A methionine on one helix of a bacterial HicA family toxin, part of a type II toxin-antitoxin system, lay beneath the heavy chain loops of the starting antibody Fv. All structures and outcomes here were computed, and experiments might show different effects on binding.

Target sequence: MKLLEQAGAVFDREGRGDHIIYKREVGGKLLKAPVLESKKELPPEYSLMVFKQLGITDDEINKLVSP

Starting design: VH: QVQLQESGPGLVKPSETLSLTCTVSGGSINSERIVWGWIRQPPGKGLEWIGSIYDLSVKLYNPSLKSRVTISVDTSKNQFSLKMNSMTAADTAVYYCARGSALIFLGFEDDDGEHDLYWGQGTLVTVSS VL: QSALTQPPSVSGAPGQRVAISCTGSSANSKDDSYIHWYQQLPRTAPKLLIYGDNNRPSGVPDRFSGSQSGTSASLVITGLQPEDEADYFCQSFDHYLASVVFGTGTKVTVL

A model of the two together, with the target as the first chain:
Amino acid sequence: MKLLEQAGAVFDREGRGDHIIYKREVGGKLLKAPVLESKKELPPEYSLMVFKQLGITDDEINKLVSP
Amino acid sequence: QVQLQESGPGLVKPSETLSLTCTVSGGSINSERIVWGWIRQPPGKGLEWIGSIYDLSVKLYNPSLKSRVTISVDTSKNQFSLKMNSMTAADTAVYYCARGSALIFLGFEDDDGEHDLYWGQGTLVTVSS
Amino acid sequence: QSALTQPPSVSGAPGQRVAISCTGSSANSKDDSYIHWYQQLPRTAPKLLIYGDNNRPSGVPDRFSGSQSGTSASLVITGLQPEDEADYFCQSFDHYLASVVFGTGTKVTVL
């Protein structure tokens, strides 16, 4: 959640079940991704797919996780 | 229209490595928000997902197969491939390559995306001495 | 969650209604995943029949419909036709395993 907001993703709407839909504008395109709100740890691959769906680049991801 | 075609050997000896290639035509493998995957089906049995690649970067593998499976992409040939090590008789199956949206394969809710799913014709791989 | 459970077979006469259940092994999770349905005619690749619980791709007749409640889903075929004799699979995604999960499959027989 926090990393997505730091990358410029914002709340769009509630999605299916425990999902929250985030949106992010990239180069004039509006990208959306579902994010599962869970207290259980999710696989790193899931988080990475969410970032890629929102157009967050590898460089941006690296800056977010390795300040 | 996107079409997928599997290619590779129909017969593999026990303990050897299976290598299959899926050739994509009628569209680009560089398509946004697309999942490219491999699924297999033993004769007379159900479907088993092997692995997928999302957005040409995130690879997912069936945990039961992960130790011996590699999926790769060759964008210059518009192809993606499956390697599976240490084949046994239990790996005899029809192998399918597939193209689907993130909604279909990952449950990602999409604003406007097309949600078509394309399967190759399948190729039978028999593991026998 | 290892597999989605389906009845091995169902049958009906032409014109009748049949339903196929699809049940997750993990009970009452709040992780609601979409359920998709595939039709597999003999000796062919599977074909997407229903996606996102109840959406039909272009070319799929409206006599096919889906529903979902909790970890259970159902595919309904009304006005059963001889060409509907096939295998049917449900499919979802397990977020905690980052894995695609297929149902065990159901053979529909038209009497």

Numbering runs sequentially along each chain; residues marked heavy or light are the binder's. The heavy chain covered that methionine, the target's Met49, along with Lys52 and Gln53. The light chain met the target's Arg16 and a patch around Leu36 and Tyr46. Each mutant was built on the baseline, the best design up to that point.

The first mutant changed heavy Ala102 to Leu, heavy Leu103 to Ser and light His95 to Pro. Ala102 had grazed the target's Gln53, Leu103 had no steady contact, and His95 had hydrogen-bonded to the target's His19 while touching Leu36 and Tyr46. The target was predicted to find this a tighter partner, and all three changes entered the baseline. Leu102 reached the target's Met49 and Gln53, Ser103 made no lasting contact, and Pro95 kept the packing without the hydrogen bond. Added nonpolar contact may have helped, though no single change could be credited.

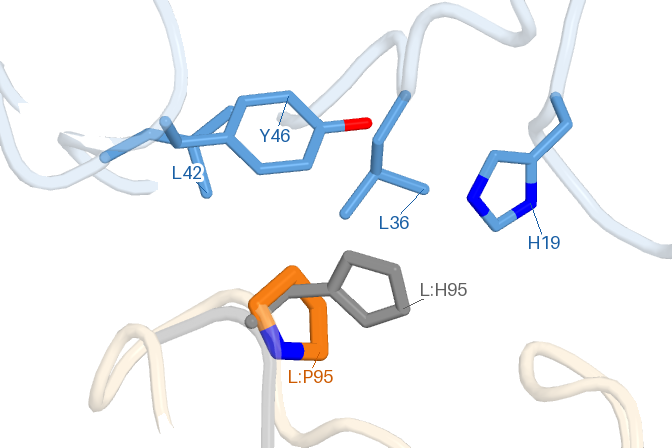
Light His95 to Pro is shown near the target's His19, Leu36 and Tyr46, with the old side chain gray, the new one orange and target residues blue. Throughout, dashed lines are the polar contacts of just the one model drawn; the text follows the consensus of the predictions, so the two can differ.

Heavy Arg33 to Thr replaced a side chain that lay against the target's Leu31, Lys52 and Gln53, close to the like charge of Lys29. Modelled association was disfavored relative to the baseline. Thr only brushed Lys52 and Gln53, so arginine's reach was probably worth more than its repulsion cost.

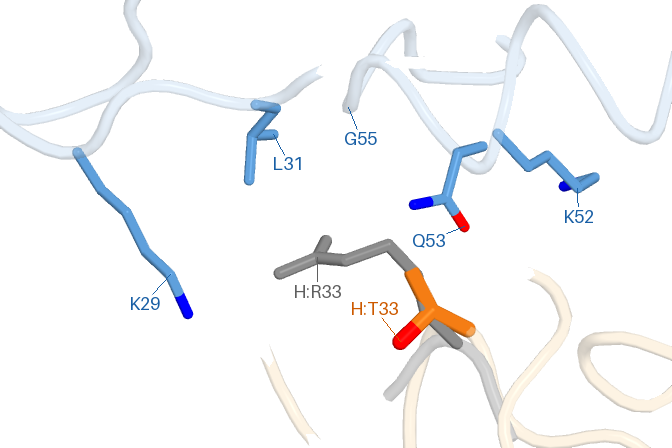
Heavy Arg33 to Thr is shown with the target's Lys29, Leu31, Lys52 and Gln53.

The next mutant took light Tyr34 to Thr, Pro95 to Asp and Tyr96 to Leu. Tyr34 had packed against the target's Arg16 and bonded to its backbone, Pro95 had rested on Leu36 and Tyr46, and Tyr96 had spanned Leu36, Ser38, Lys40 and Leu42, hydrogen-bonding to Ser38. The model suggested lower affinity than before. Asp95 gained hydrogen bonds to the target's His19 and Tyr46, but Thr34 scarcely reached Arg16 and Leu96 kept only Leu36 and Lys40. The new bonds apparently could not repay the loss of both rings.

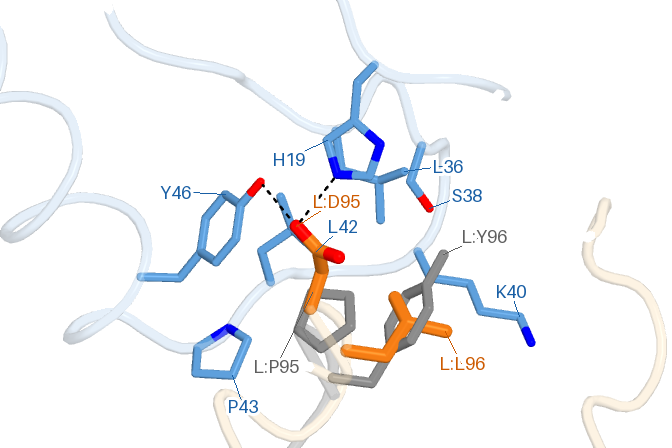
Light Tyr96 to Leu and Pro95 to Asp are shown with the target's His19, Leu36, Ser38, Lys40 and Tyr46.

Heavy Val58 to Leu came with light Asp32 to Phe. Val58 had touched the target's Glu45, Leu48, Met49 and Lys52; Asp32 had bonded to Asp18 and His19 while sitting near the negative charge of Asp18. This mutant was expected to outbind the baseline and was carried forward. Leu58 kept the helix contacts except Lys52, and the Phe32 backbone bonded to the target's Arg16. Relieved repulsion or a better helix fit could have been responsible, although light Asp31 now sat near Asp18.

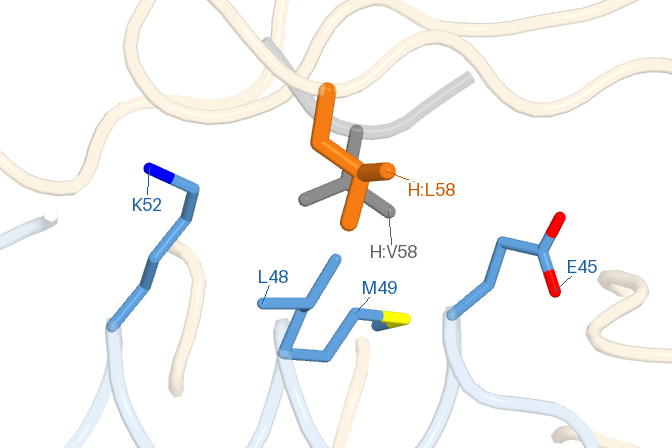
Heavy Val58 to Leu is shown against the target's Glu45, Leu48, Met49 and Lys52.

Light Lys30 to Asn and Tyr96 to Glu altered a glancing contact with the target's Asp18 and the broad one running from Leu36 to Leu42. Predicted binding deteriorated. Asn30 had no steady partner, and Glu96 formed only a salt bridge with the target's Lys40, likely a poor substitute for the ring's coverage.

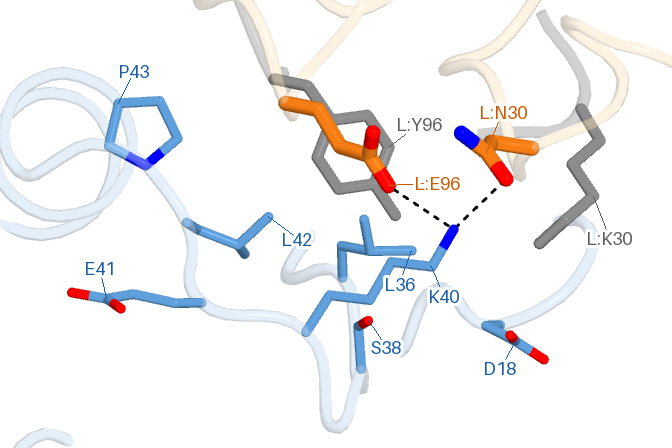
Light Tyr96 to Glu and Lys30 to Asn are shown with the target's Asp18, Leu36, Ser38 and Lys40.

Another mutant combined heavy Asp111 to Lys with light Phe32 to Ile and Tyr34 to Phe. Asp111 had skimmed the target's Gln53, while both light residues had hydrogen-bonded to Arg16. The model made it a looser partner for the target. Lys111 made no steady contact, Ile32 lost its backbone bond, and Phe34 still packed but lacked the bonding hydroxyl. A weaker hold on Arg16 was a plausible cause, even though light Gln68 gained a bond there.

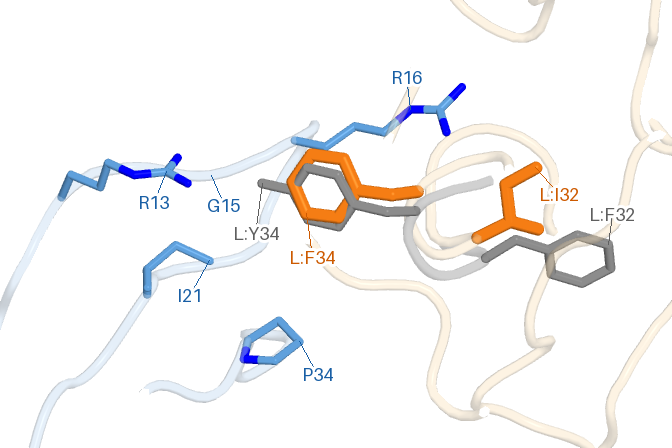
Light Tyr34 to Phe and Phe32 to Ile are shown with the target's Arg13, Arg16, Ile21 and Pro34.

Heavy Tyr54 to Trp, Ser57 to Asn and Gly107 to Pro were tried together. Tyr54 had by then only grazed the target's Lys52, Ser57 had hydrogen-bonded to it, and Gly107 had no steady contact. Computed association was favored, and this became the baseline. Trp54 settled on the target's Met49, and Asn57 bonded to both Lys52 and Asp58. Either might have helped, as might loop stiffening by Pro107, which stayed off the target.

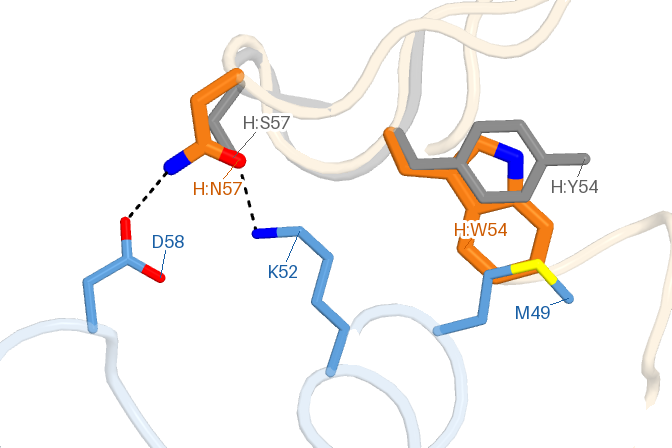
Heavy Tyr54 to Trp and Ser57 to Asn are shown with the target's Met49, Lys52 and Asp58.

Heavy Phe105 to Thr accompanied light Ser33 to Glu and Tyr96 to Gln. Phe105 had covered the target's Met49 and Gln53, Ser33 had brushed Arg16 and His19, and Tyr96 had held its patch around Ser38. The model put affinity lower than before. Thr105 bonded to the target's Gln53 and Glu33 to Arg16, His19 and Tyr46, but Gln96 made only faint contacts. Polar bonds again seemed not to make up for aromatic packing.

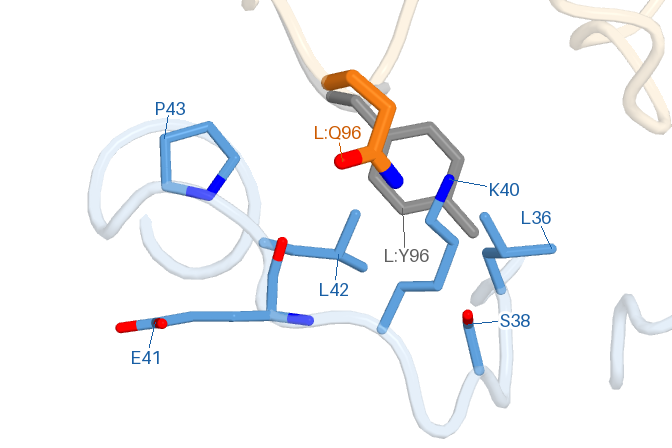
Light Tyr96 to Gln is shown with the target's Leu36, Ser38, Lys40 and Leu42.

Heavy Leu60 to Met and light Pro95 to Tyr replaced residues resting on the target's Glu45 and Met49, and on Leu36 and Tyr46, respectively. The mutant was predicted to underperform the baseline by a wide margin. The pose shifted, Met60 barely reached the helix, and Tyr95 traded the target's Leu36 for His19. The ring may have been too bulky for the space proline had filled.

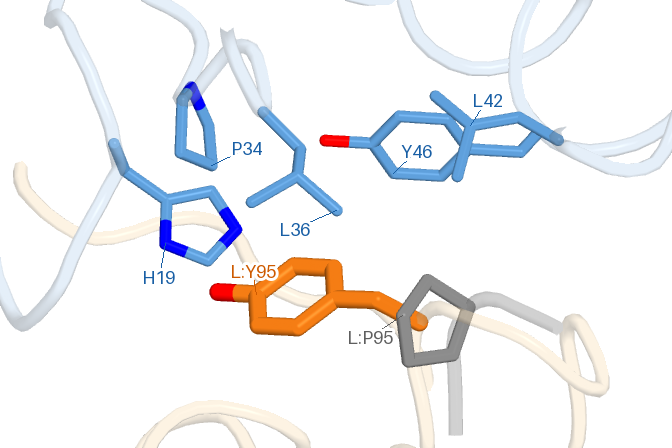
Light Pro95 to Tyr is shown with the target's His19, Leu36 and Tyr46.

Heavy Trp54 to Leu, tried alone, replaced a ring lying on the target's Met49. Predicted binding improved, and the change was kept. Leu54 touched the same methionine, so the contacts did not explain the gain; a smaller aliphatic group may simply have fitted more easily.

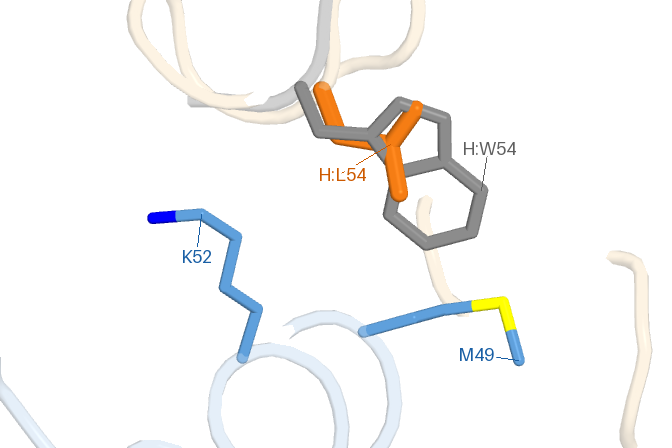
Heavy Trp54 to Leu is shown beside the target's Met49 and Lys52.

Light Asp31 to Trp was paired with light Tyr96 to Asn. Asp31 had touched the target's Leu36 near the like charge of Asp18, and Tyr96 had stretched from Leu36 to Leu42. The target was expected to find this a far looser partner. Trp31 only skimmed the target's His19, and Asn96 only Leu42 and Pro43. Losing both contacts with Leu36 probably outweighed any relief of repulsion.

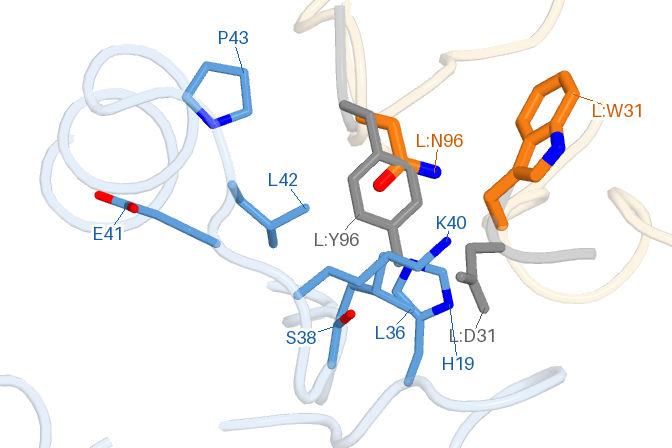
Light Tyr96 to Asn and Asp31 to Trp are shown with the target's His19, Leu36, Leu42 and Pro43.

Heavy Leu60 to Gly and Leu106 to Pro replaced side chains lying against the target's Glu45 and Lys32, respectively. Modelled association was disfavored against the baseline. Gly60 lost contact and Pro106 merely brushed the target's Pro34 and Gln53, suggesting that the leucines had supplied useful packing.

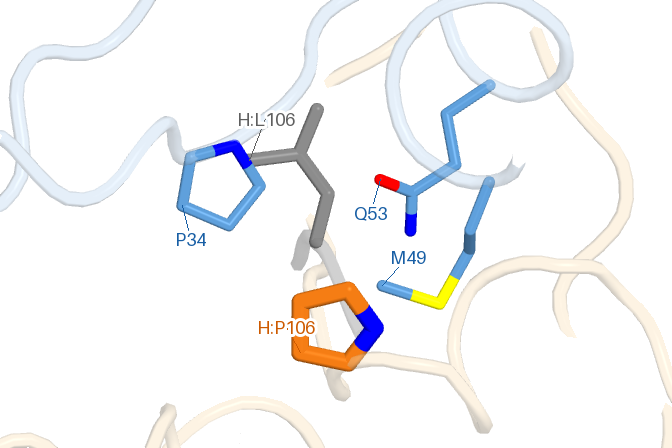
Heavy Leu106 to Pro is shown near the target's Pro34, Met49 and Gln53, with the old binder laid onto the new pose.

Heavy Leu60 to Ile and Leu106 to Phe revisited the same contacts, joined by light Phe93 to Tyr, whose ring had touched the target's Tyr46 and Met49. The model suggested much lower affinity. Ile60 stayed on the target's Glu45, Phe106 moved onto Met49, and Tyr93 kept only Tyr46. Heavy Leu58 also lost Met49, and hydrogen bonds to Gln53 and Arg16 disappeared, so crowding around the methionine may have unsettled both chains.

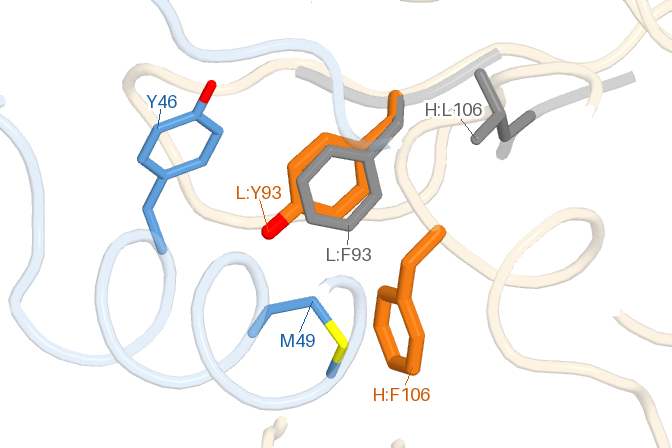
Heavy Leu106 to Phe and light Phe93 to Tyr are shown with the target's Tyr46 and Met49, with the old binder laid onto the new pose.

Heavy Leu102 to Ala and Asp112 to Glu came with light Pro95 to Lys. Leu102 had packed against the target's Lys52 and Gln53, with a backbone bond to the latter; Asp112 had grazed Lys29, and Pro95 had sat on Leu36 and Tyr46. This mutant was predicted to fall far short of the baseline. Glu112 gained bonds to the target's Leu30 backbone, but Ala102 hardly reached Gln53 and Lys95 touched only His19. Lost packing on both chains was the likely cost.

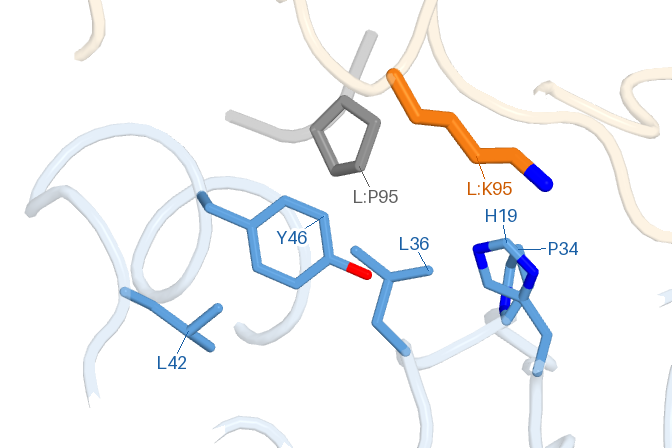
Light Pro95 to Lys is shown with the target's His19, Leu36 and Tyr46.

Heavy Asp55 to Thr and Phe108 to Asn were combined with light Asp31 to Glu. Asp55 had formed a salt bridge with the target's Lys52, Phe108 had lain on Arg13 and Ile21, and Asp31 had touched Leu36 near Asp18. Computed binding deteriorated sharply. Thr55 lost the bridge, Asn108 moved to the target's Lys32, and Glu31 behaved much like Asp, which pointed toward the heavy changes without separating them.

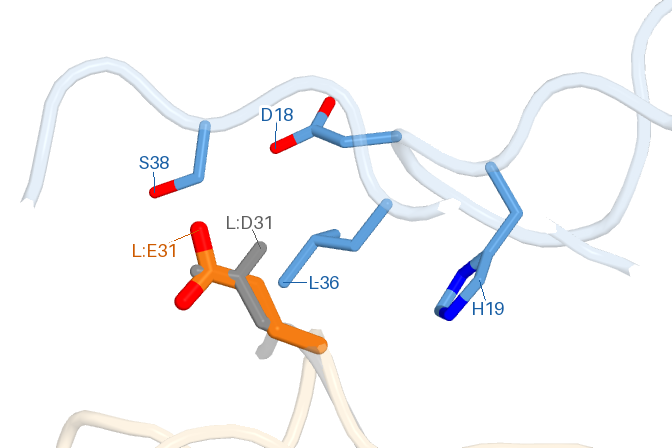
Light Asp31 to Glu is shown with the target's Asp18, His19 and Leu36.

The best design was therefore the mutant that introduced heavy Leu54, predicted to bind far better than the start, with a confidently modelled interface. It also carried heavy Asn57, Leu58, Leu102, Ser103 and Pro107, and light Phe32 and Pro95.

Final design: VH: QVQLQESGPGLVKPSETLSLTCTVSGGSINSERIVWGWIRQPPGKGLEWIGSILDLNLKLYNPSLKSRVTISVDTSKNQFSLKMNSMTAADTAVYYCARGSLSIFLPFEDDDGEHDLYWGQGTLVTVSS VL: QSALTQPPSVSGAPGQRVAISCTGSSANSKDFSYIHWYQQLPRTAPKLLIYGDNNRPSGVPDRFSGSQSGTSASLVITGLQPEDEADYFCQSFDPYLASVVFGTGTKVTVL

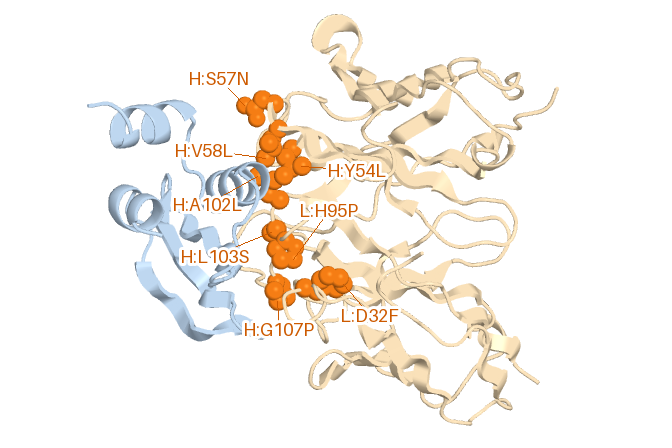
The whole final complex is shown with the target pale blue, the binder pale orange and side chains differing from the start as orange spheres.

The predictions favored leucines along the target's helix from Glu45 to Gln53, at heavy 54, 58, 60 and 102, with light Phe93 beside Met49. Around the target's Lys52 and Gln53, they favored the long reach of heavy Arg33, the charge of heavy Asp55 and hydrogen bonding from heavy Asn57. The target's Leu36 patch appeared to want compact proline at light 95 and broad tyrosine at light 96, while Arg16 suited light Tyr34 and Asp53, and Ile21 suited heavy Phe108. Only the preferences for heavy Arg33 over Thr and Leu54 over Trp were tested in isolation; the rest were inferred from combined changes and contacts. The predictions argued against adding further bulk around Met49, putting large or charged residues at light 95, and giving up aromatic packing for new hydrogen bonds or salt bridges.